# Heavy- and light-chain substitutions at an antibody interface with NusG

## The surface and the starting antibody

The antibody covers a patch of NusG, a transcription termination/antitermination protein from a Cloacimonadota bacterium, where a polar loop meets basic side chains and a few exposed hydrophobic residues. NusG proteins bind RNA polymerase and influence transcript elongation.

Target sequence: MSKRWYVIRTYSGHEKKVKDAIEHLLANNNTLKKYFGDILIPSQKTFVIRDGKKLVREKKLFPSYIIIEMEVTPETYNFVLNIPSIMNFLGPNKNPQALSKKEVNRLLGIKEYTEYTKKQERFLIDERVKIIDGAFKDFEGVVNKIDENRGKLSINVTVFGRITPVEVKYEQVESLNK

Starting antibody, heavy then light variable domain: VH: EVQLVQSGPELKKPGASVKVSCKASGYKFTFYFINWVRQAPGQGLEWMGWIDTSSGKPTYADDFKGRFVFSLDTSVSTAYLQISSLKAEDTAVYYCERIDNNPNWGQGTLVTVSS VL: DIQVTQSPSSLSASVGDRVTITCITSTDIEDMLNWYQQKPGKVPKLLISGADTLQPGVPSRFSGSGSGTDFTLTISSLQPEDVATYYCLQVFDDVYTFGQGTKVEIK

Co-folded model of the target and the binder:
Amino acid sequence: MSKRWYVIRTYSGHEKKVKDAIEHLLANNNTLKKYFGDILIPSQKTFVIRDGKKLVREKKLFPSYIIIEMEVTPETYNFVLNIPSIMNFLGPNKNPQALSKKEVNRLLGIKEYTEYTKKQERFLIDERVKIIDGAFKDFEGVVNKIDENRGKLSINVTVFGRITPVEVKYEQVESLNK
Amino acid sequence: EVQLVQSGPELKKPGASVKVSCKASGYKFTFYFINWVRQAPGQGLEWMGWIDTSSGKPTYADDFKGRFVFSLDTSVSTAYLQISSLKAEDTAVYYCERIDNNPNWGQGTLVTVSS
Amino acid sequence: DIQVTQSPSSLSASVGDRVTITCITSTDIEDMLNWYQQKPGKVPKLLISGADTLQPGVPSRFSGSGSGTDFTLTISSLQPEDVATYYCLQVFDDVYTFGQGTKVEIK
């Protein structure tokens, strides 16, 4: 009927392998597949700037937990418990307990918020950059101001011996710090 | 029937290398991690680490970073433990195991290191 | 690495006795602790997963309890076939840790 979100406990470190196994096994079982929706490993993406390069890191928010959208029936319950590395459902006496809508929205909202916030931290004040597109292409300068809300930078470039502030988008610059 | 069959016992001198094999059968090899566990004579179990059978990426406990190397040959569903620069204290039974709520253990491989 | 302290290191008890084995962890591991039995000359066998979940085929005289940092394995009425060494294993982080073991013997 309707699918709900449930929490499954796995052996720590096995979360991705469990998700991949479920997806693989459901792809080969059209009868069960219709009772399942999304499978999520709660995580947070962060951006680390190292030597002028943006690196994406992924941090698990709740190690050993997987969140699965499913309709619980005797068949789907047994299917999940027989997946490699699954320990149990989270709930009273380890019986499946559906997450509330608030709990689901908070978990989904955390993922979206984290991703949005980290994208805005691409450059640093005083970072050396090169403009790679637009009217000032190939000019080099130093980041003067960052407008996180609009995704724009003010770059102090030297034009004919004068320091000139230029507003550019994040996509129009690259870091000169390797 | 799920089985993990390990290679036979090894007698080595200090400074040599050994490679222990663990051949899996009866299940989809890439669905489970392979764990390695050491038990020195008369001693307890020590968790050494595991290898992701899909990516080949190992994880080692701190005491086993260095001379101990986990590897795979997925074409024959086999995991390997290689120990280099063997020391007398490496004398132990080495188990492979797939951790799960119904785990299977290899029979163990005795590695003896003596001069 | 999470430290796991298992006690006692050995015990001797009579058939029918209640036996208690404990594991204490250096940090809160929720219920992420397994119990294993290793009979002499045999490979280890999983008895209890997730602190309290008895595995299929394991006699009901075995039980587990605890959460956080303090965990207990109980044998309600010791039998001759329970002569073994018992280990706990924390599976909370990506580097697992065994307790040092408890050897159980019959008087």

Residues are numbered sequentially along each chain shown, not by an antibody scheme. The heavy chain lies over the target helix bearing H14, K17, A21 and H24. F31 packs on A21, H24, L25 and P84, F33 packs on H14 and K17, and D52 forms a salt bridge with K17. Heavy-chain residues I99, D100 and N101 reach target Y11 and the S85–M87 stretch. The light chain sets E30 and D31 against target R9, D52 against K94, and D94 and Y96 against the S12–G13 loop.

All structures and binding changes here are computed by a prediction model; nothing has been measured in the laboratory. Each candidate is compared with the parent sequence, meaning the best design so far, and replaces it only if it is predicted to be better.

## Heavy F to Q at position 31, light F to T at position 92

The first candidate carries two substitutions. Heavy F31 packs on target A21, H24, L25 and P84; light F92 makes a backbone hydrogen bond to S12. The calculation disfavors the pair, and the parent sequence stands. Heavy Q31 keeps only slight contact with K17 and P84, while light T92 retains the S12 bond. Light D94 gains a salt bridge with K60. Replacing an aromatic ring with a polar side chain on a largely hydrophobic patch is a likely cost, but the two substitutions are not separated.

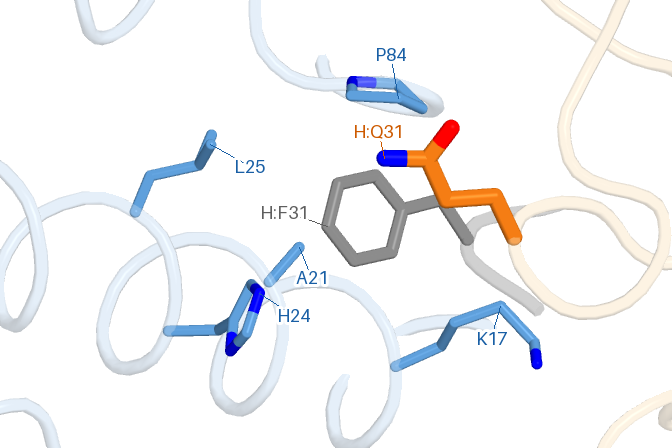
Heavy F to Q at position 31, with target K17, A21, H24, L25 and P84; the old side chain is gray, the new one orange and the target blue. Only one of the repeated predictions is pictured each time, with dashes for its possible hydrogen bonds; the description keeps to bonds found in a majority of the models.

## Light F to G at position 92

This candidate returns to heavy F31 and changes only light F92, whose listed contact is the backbone hydrogen bond to S12. Predicted affinity rises, and G92 enters the parent sequence. The S12 bond is lost and G92 itself touches little, but neighboring light D94 now forms a salt bridge with K60. Because the phenylalanine ring had no listed packing on the target, removing its bulk probably costs little.

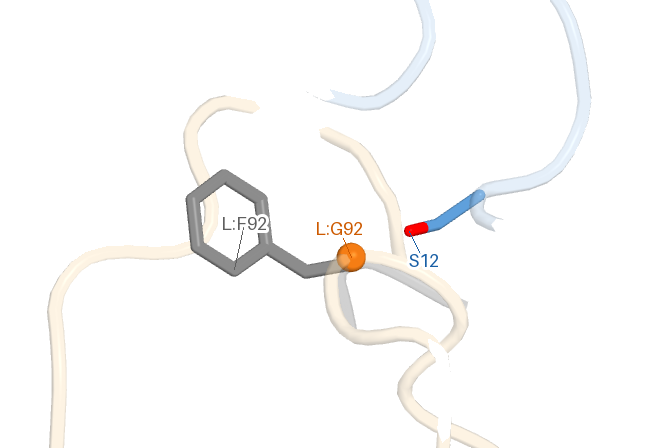
Light F to G at position 92, beside target S12.

## Heavy Y to F at position 32

Heavy Y32 packs on target P84, and this substitution removes only its hydroxyl group. The candidate is computed to be unfavorable and is not carried forward. F32 still packs on P84, yet heavy F31 loses its contacts with L25 and P84, and light V91 loses a backbone hydrogen bond with S12. Lower polarity at position 32 may contribute, although the parent hydroxyl has no listed bond to the target.

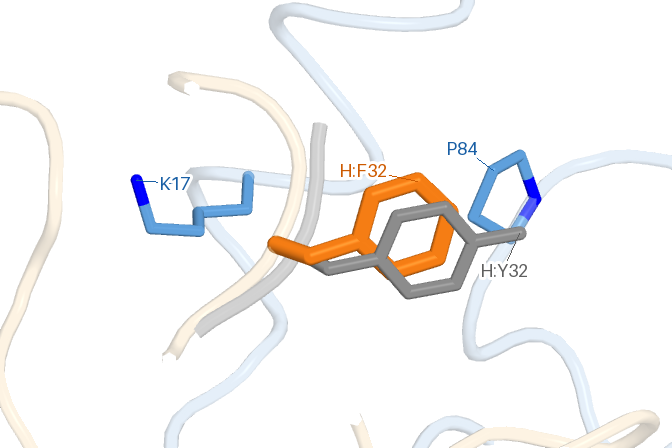
Heavy Y to F at position 32, with target K17 and P84.

## Light D to S at position 93

Light D93 lies beside S12 with only marginal contact. Replacing it with serine leaves predicted affinity essentially level, so the parent sequence is retained. S93 is just as marginal, and the one listed change is elsewhere: heavy D100 loses its backbone hydrogen bond to Y11. A side chain with so little contact plausibly has little to lose.

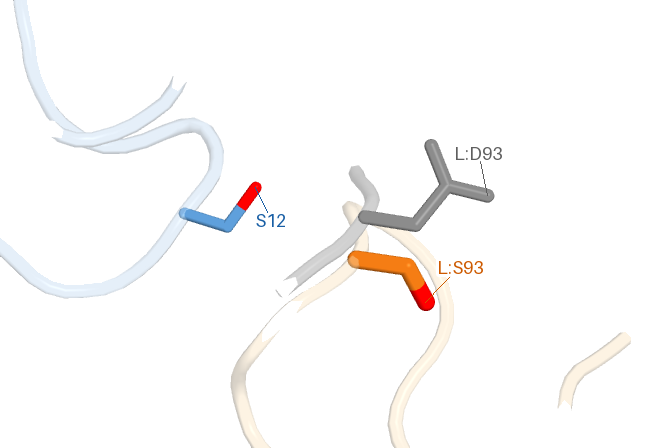
Light D to S at position 93, beside target S12.

## Heavy D to E at position 100

Heavy D100 contacts the target twice: its backbone hydrogen bonds to Y11, and its side chain hydrogen bonds to the backbone of S85. The substitution keeps the negative charge and lengthens the side chain. The modelled interface deteriorates, and D100 stays. E100 holds neither bond, and heavy N101 also loses its hydrogen bond to Y11. The longer side chain probably fits this spot less well, since charge alone does not preserve the contacts.

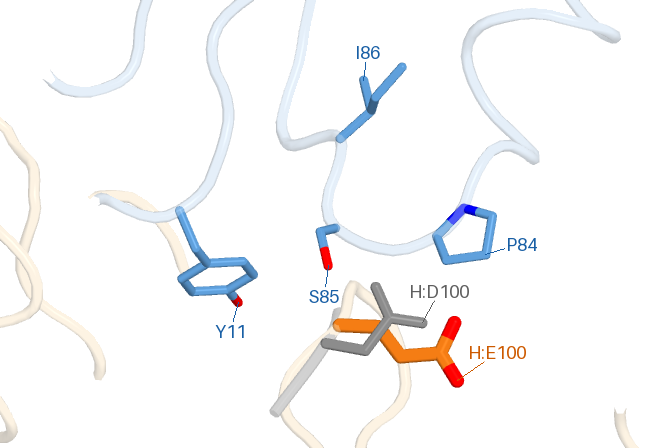
Heavy D to E at position 100, with target Y11, P84, S85 and I86.

## Light G to E at position 92

The parent sequence now has glycine here, barely touching S12; this candidate installs a larger, negatively charged residue. Predicted affinity falls, and G92 is kept. E92 does form a backbone hydrogen bond to S12, light D31 gains a salt bridge with K94, and light M32 packs on R9. Against these, light Y96 loses a hydrogen bond to H14. On balance the listed contacts do not explain the result.

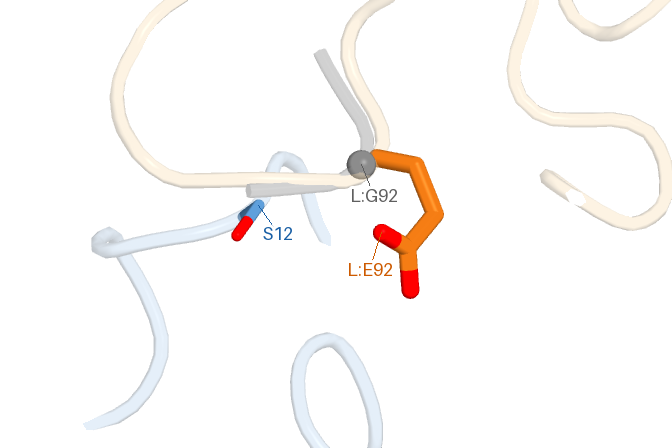
Light G to E at position 92, beside target S12.

## Heavy Y to W at position 32, heavy I to V at position 99, light D to N at position 93

Heavy Y32 packs on P84, heavy I99 packs on Y11, and light D93 barely reaches S12. Together, the three substitutions are disfavored by the calculation, and none is adopted. W32 still packs on P84, and V99 keeps Y11 while adding a backbone hydrogen bond to S85. N93 remains marginal. Heavy F31, however, gives up L25 and P84 for D20, as light V91 loses its backbone bond with S12. That displacement may matter, but no single substitution can be blamed.

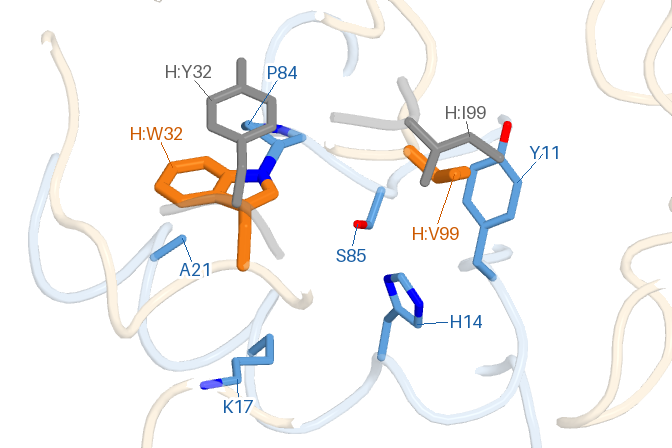
Heavy Y to W at position 32 and I to V at position 99, with target Y11, H14, K17, A21, P84 and S85.

## Heavy N to P at position 102, light D to S at position 93

Serine returns at light position 93, now paired with proline at heavy position 102, where N102 has no steady target contact. The modelled interface improves, and both substitutions join the parent sequence. P102 does not touch the target either. Heavy N101 newly packs on Y11 but loses its bond to the I86 backbone, and the heavy D100 bond to Y11 and light Y96 bond to H14 also go. Since serine alone left the prediction level, the gain probably depends on proline, alone or with serine. Proline's restricted backbone may steady the loop, though the contacts do not show this.

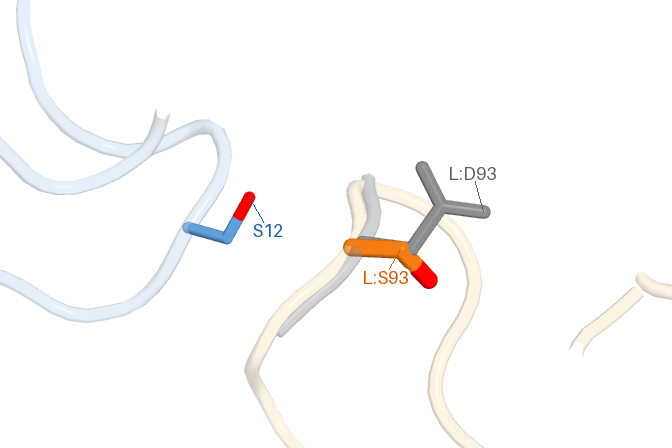
Light D to S at position 93, beside target S12.

## Heavy F to Q at position 33

Heavy F33 packs on the helix residues H14 and K17. Exchanging its ring for a polar amide makes no clear difference to predicted affinity, so F33 remains. Q33 still packs on both residues, and adds a side-chain hydrogen bond to the backbone of G13 and a backbone hydrogen bond to H14. Meanwhile heavy K28 loses H24, heavy F31 loses L25 and heavy W50 loses H14. New polar contacts probably offset lost packing.

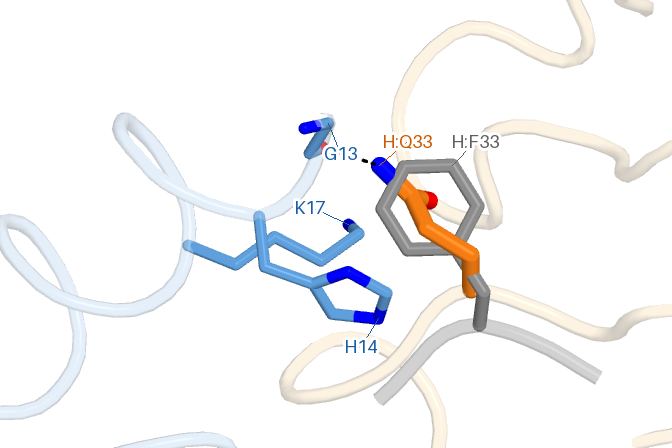
Heavy F to Q at position 33, with target G13, H14 and K17.

## Heavy T to D at position 30

Heavy T30 meets K17 through a backbone hydrogen bond. Aspartate places a negative charge near that lysine, yet the calculation finds the candidate about equal to its parent, and T30 is retained. The backbone bond persists, with no salt bridge listed. As the contact comes from the backbone, it is likely to tolerate a change of side chain.

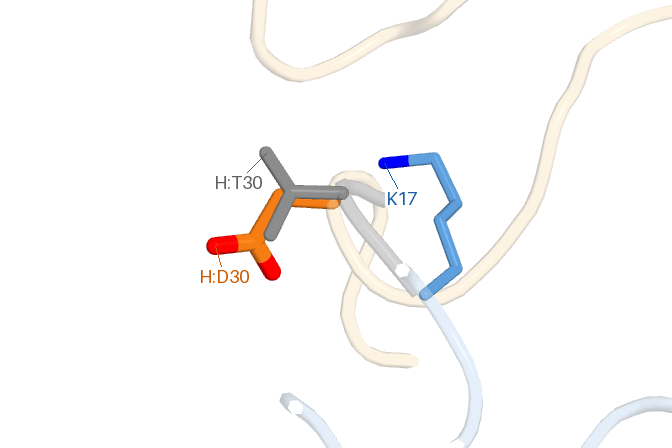
Heavy T to D at position 30, beside target K17.

## Light Y to V at position 96

Light Y96 packs on Y11 and S12, and its side chain hydrogen bonds to the backbone of S12. Valine is smaller and has neither ring nor hydroxyl. Predicted affinity is far lower, and Y96 stays. V96 makes no steady target contact; heavy F31 also loses A21 and P84, and heavy W50 loses G13. The loss of both aromatic packing and hydrogen bonding is the likely reason.

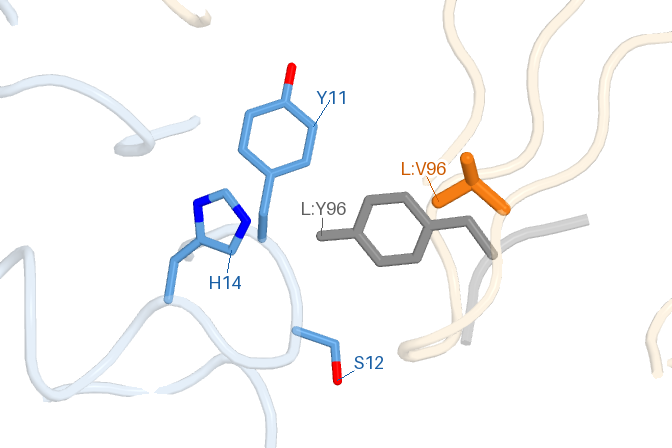
Light Y to V at position 96, with target Y11, S12 and H14.

## Light M to R at position 32, light N to Y at position 34, light V to G at position 91

Three light-chain positions change together. M32 packs on S64 and M87, N34 hydrogen bonds to Y11, and V91 packs on Y11 while sharing a backbone hydrogen bond with S12. The combination is computed to be strongly unfavorable, and the parent sequence is unchanged. R32 gains hydrogen bonds to S64 and the T10 backbone but brings its positive charge close to R9. Y34 barely touches Y11, and G91 keeps only the S12 bond. Charge repulsion and lost packing are both plausible causes; their shares are unknown.

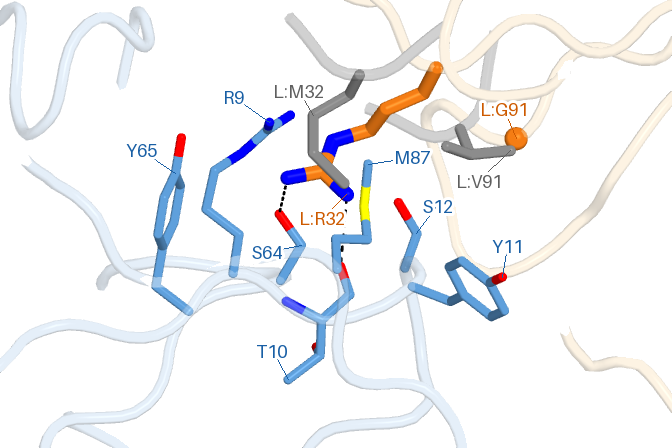
Light M to R at position 32 and V to G at position 91, with target R9, T10, Y11, S12, S64, Y65 and M87.

## Heavy Y to K at position 32, light G to P at position 50, light V to L at position 91

Heavy Y32 packs on P84, light G50 makes a backbone hydrogen bond to K94, and light V91 packs on Y11 and bonds S12 through its backbone. With all three substituted, predicted affinity is higher, and the set is carried forward. K32 keeps P84 and adds a hydrogen bond to S85. P50 exchanges the K94 bond for packing on M87, and L91 preserves both of its contacts. Heavy F31 does lose L25 and P84. The new polar and hydrophobic contacts may outweigh these losses, but the gain belongs to the set.

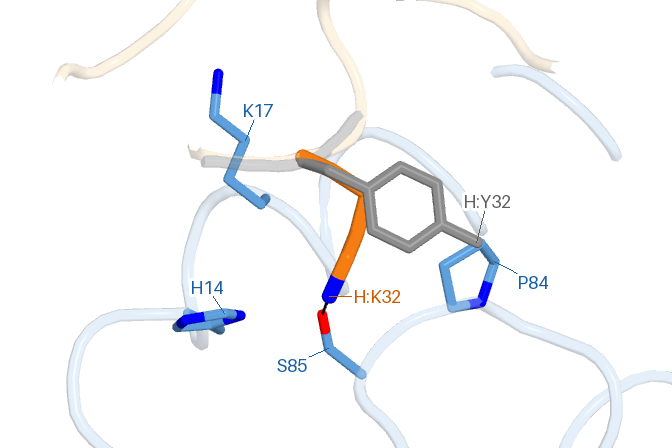
Heavy Y to K at position 32, with target H14, K17, P84 and S85.

## Heavy F to Y at position 31, heavy K to Y at position 32, heavy D to G at position 100

This candidate restores the starting tyrosine at position 32 and alters two other heavy-chain residues. F31 packs on A21 and H24; K32 packs on P84 and hydrogen bonds to S85; D100 packs on P84 and bonds to Y11 and the S85 backbone. The modelled interface deteriorates sharply, so all three parent residues remain. Y31 keeps its packing and adds L25, and Y32 packs on A21 and P84. G100, lacking a side chain, barely touches P84, and heavy N101 loses Y11. Losing the aspartate's polar contacts is a likely contributor, though the trio is not separated.

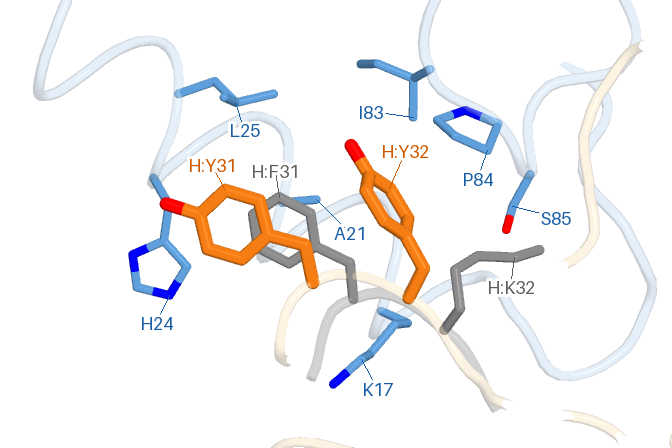
Heavy K to Y at position 32 and F to Y at position 31, with target K17, A21, H24, L25, I83, P84 and S85.

## Light E to S at position 30, light T to L at position 53

Light E30 forms a salt bridge with R9 and a hydrogen bond to Y65, whereas T53 barely touches K94. Replacing both is computed to be unfavorable, and neither substitution is kept. S30 has no steady target contact, while L53 packs on K94. The lost negative charge opposite R9 probably outweighs the added packing, although the pair was not split.

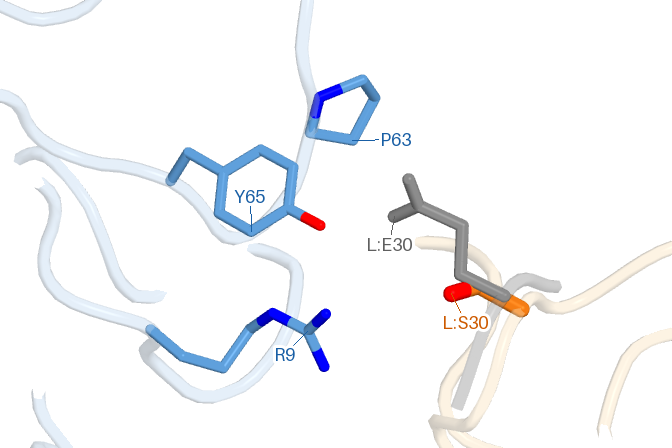
Light E to S at position 30, with target R9, P63 and Y65.

## The final design

The overall best is the parent sequence that includes heavy K32 and P102, and light P50, L91, G92 and S93. Its predicted affinity is far higher than that of the starting antibody, and the model is moderately confident in the interface.

Final antibody, heavy then light variable domain: VH: EVQLVQSGPELKKPGASVKVSCKASGYKFTFKFINWVRQAPGQGLEWMGWIDTSSGKPTYADDFKGRFVFSLDTSVSTAYLQISSLKAEDTAVYYCERIDNPPNWGQGTLVTVSS VL: DIQVTQSPSSLSASVGDRVTITCITSTDIEDMLNWYQQKPGKVPKLLISPADTLQPGVPSRFSGSGSGTDFTLTISSLQPEDVATYYCLQLGSDVYTFGQGTKVEIK

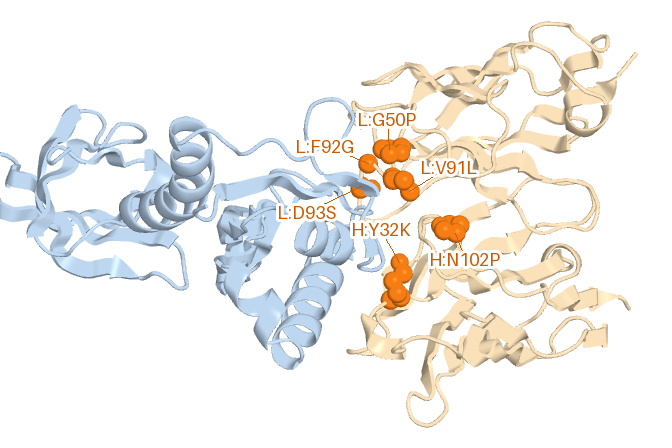
The whole final complex, with the target pale blue, the binder pale orange and the side chains that differ from the start shown as orange spheres.

## What this target wants from a binder

The predictions favor an aromatic anchor at light position 96, where tyrosine both packs on Y11 and S12 and hydrogen bonds to the loop. Valine there, tested alone, is strongly disfavored. At heavy position 100 they favor aspartate, whose short acidic side chain reaches the S85 backbone; glutamate alone is worse, and glycine fails in a combination.

Basic target residues call for acidic partners: light E30 and D31 face R9, light D94 faces K60, and heavy D52 faces K17. Only E30 was varied, and only alongside another change. A positive charge near R9, as with light R32, is best avoided, though that evidence is also combined.

Heavy position 31 appears to suit phenylalanine against A21 and H24, but both alternatives came with other changes. Heavy position 32 favors a residue that can pack on P84 and stay polar; lysine appears in a favorable set, while phenylalanine alone is unfavorable. Light position 91 seems to want a hydrophobic side chain against Y11, again judged from combinations.

Light position 92 favors glycine over phenylalanine and glutamate. Heavy positions 30 and 33 and light position 93 tolerate the single substitutions tried, leaving room to adjust other properties. Proline at heavy position 102 is a promising choice that target contacts alone do not explain.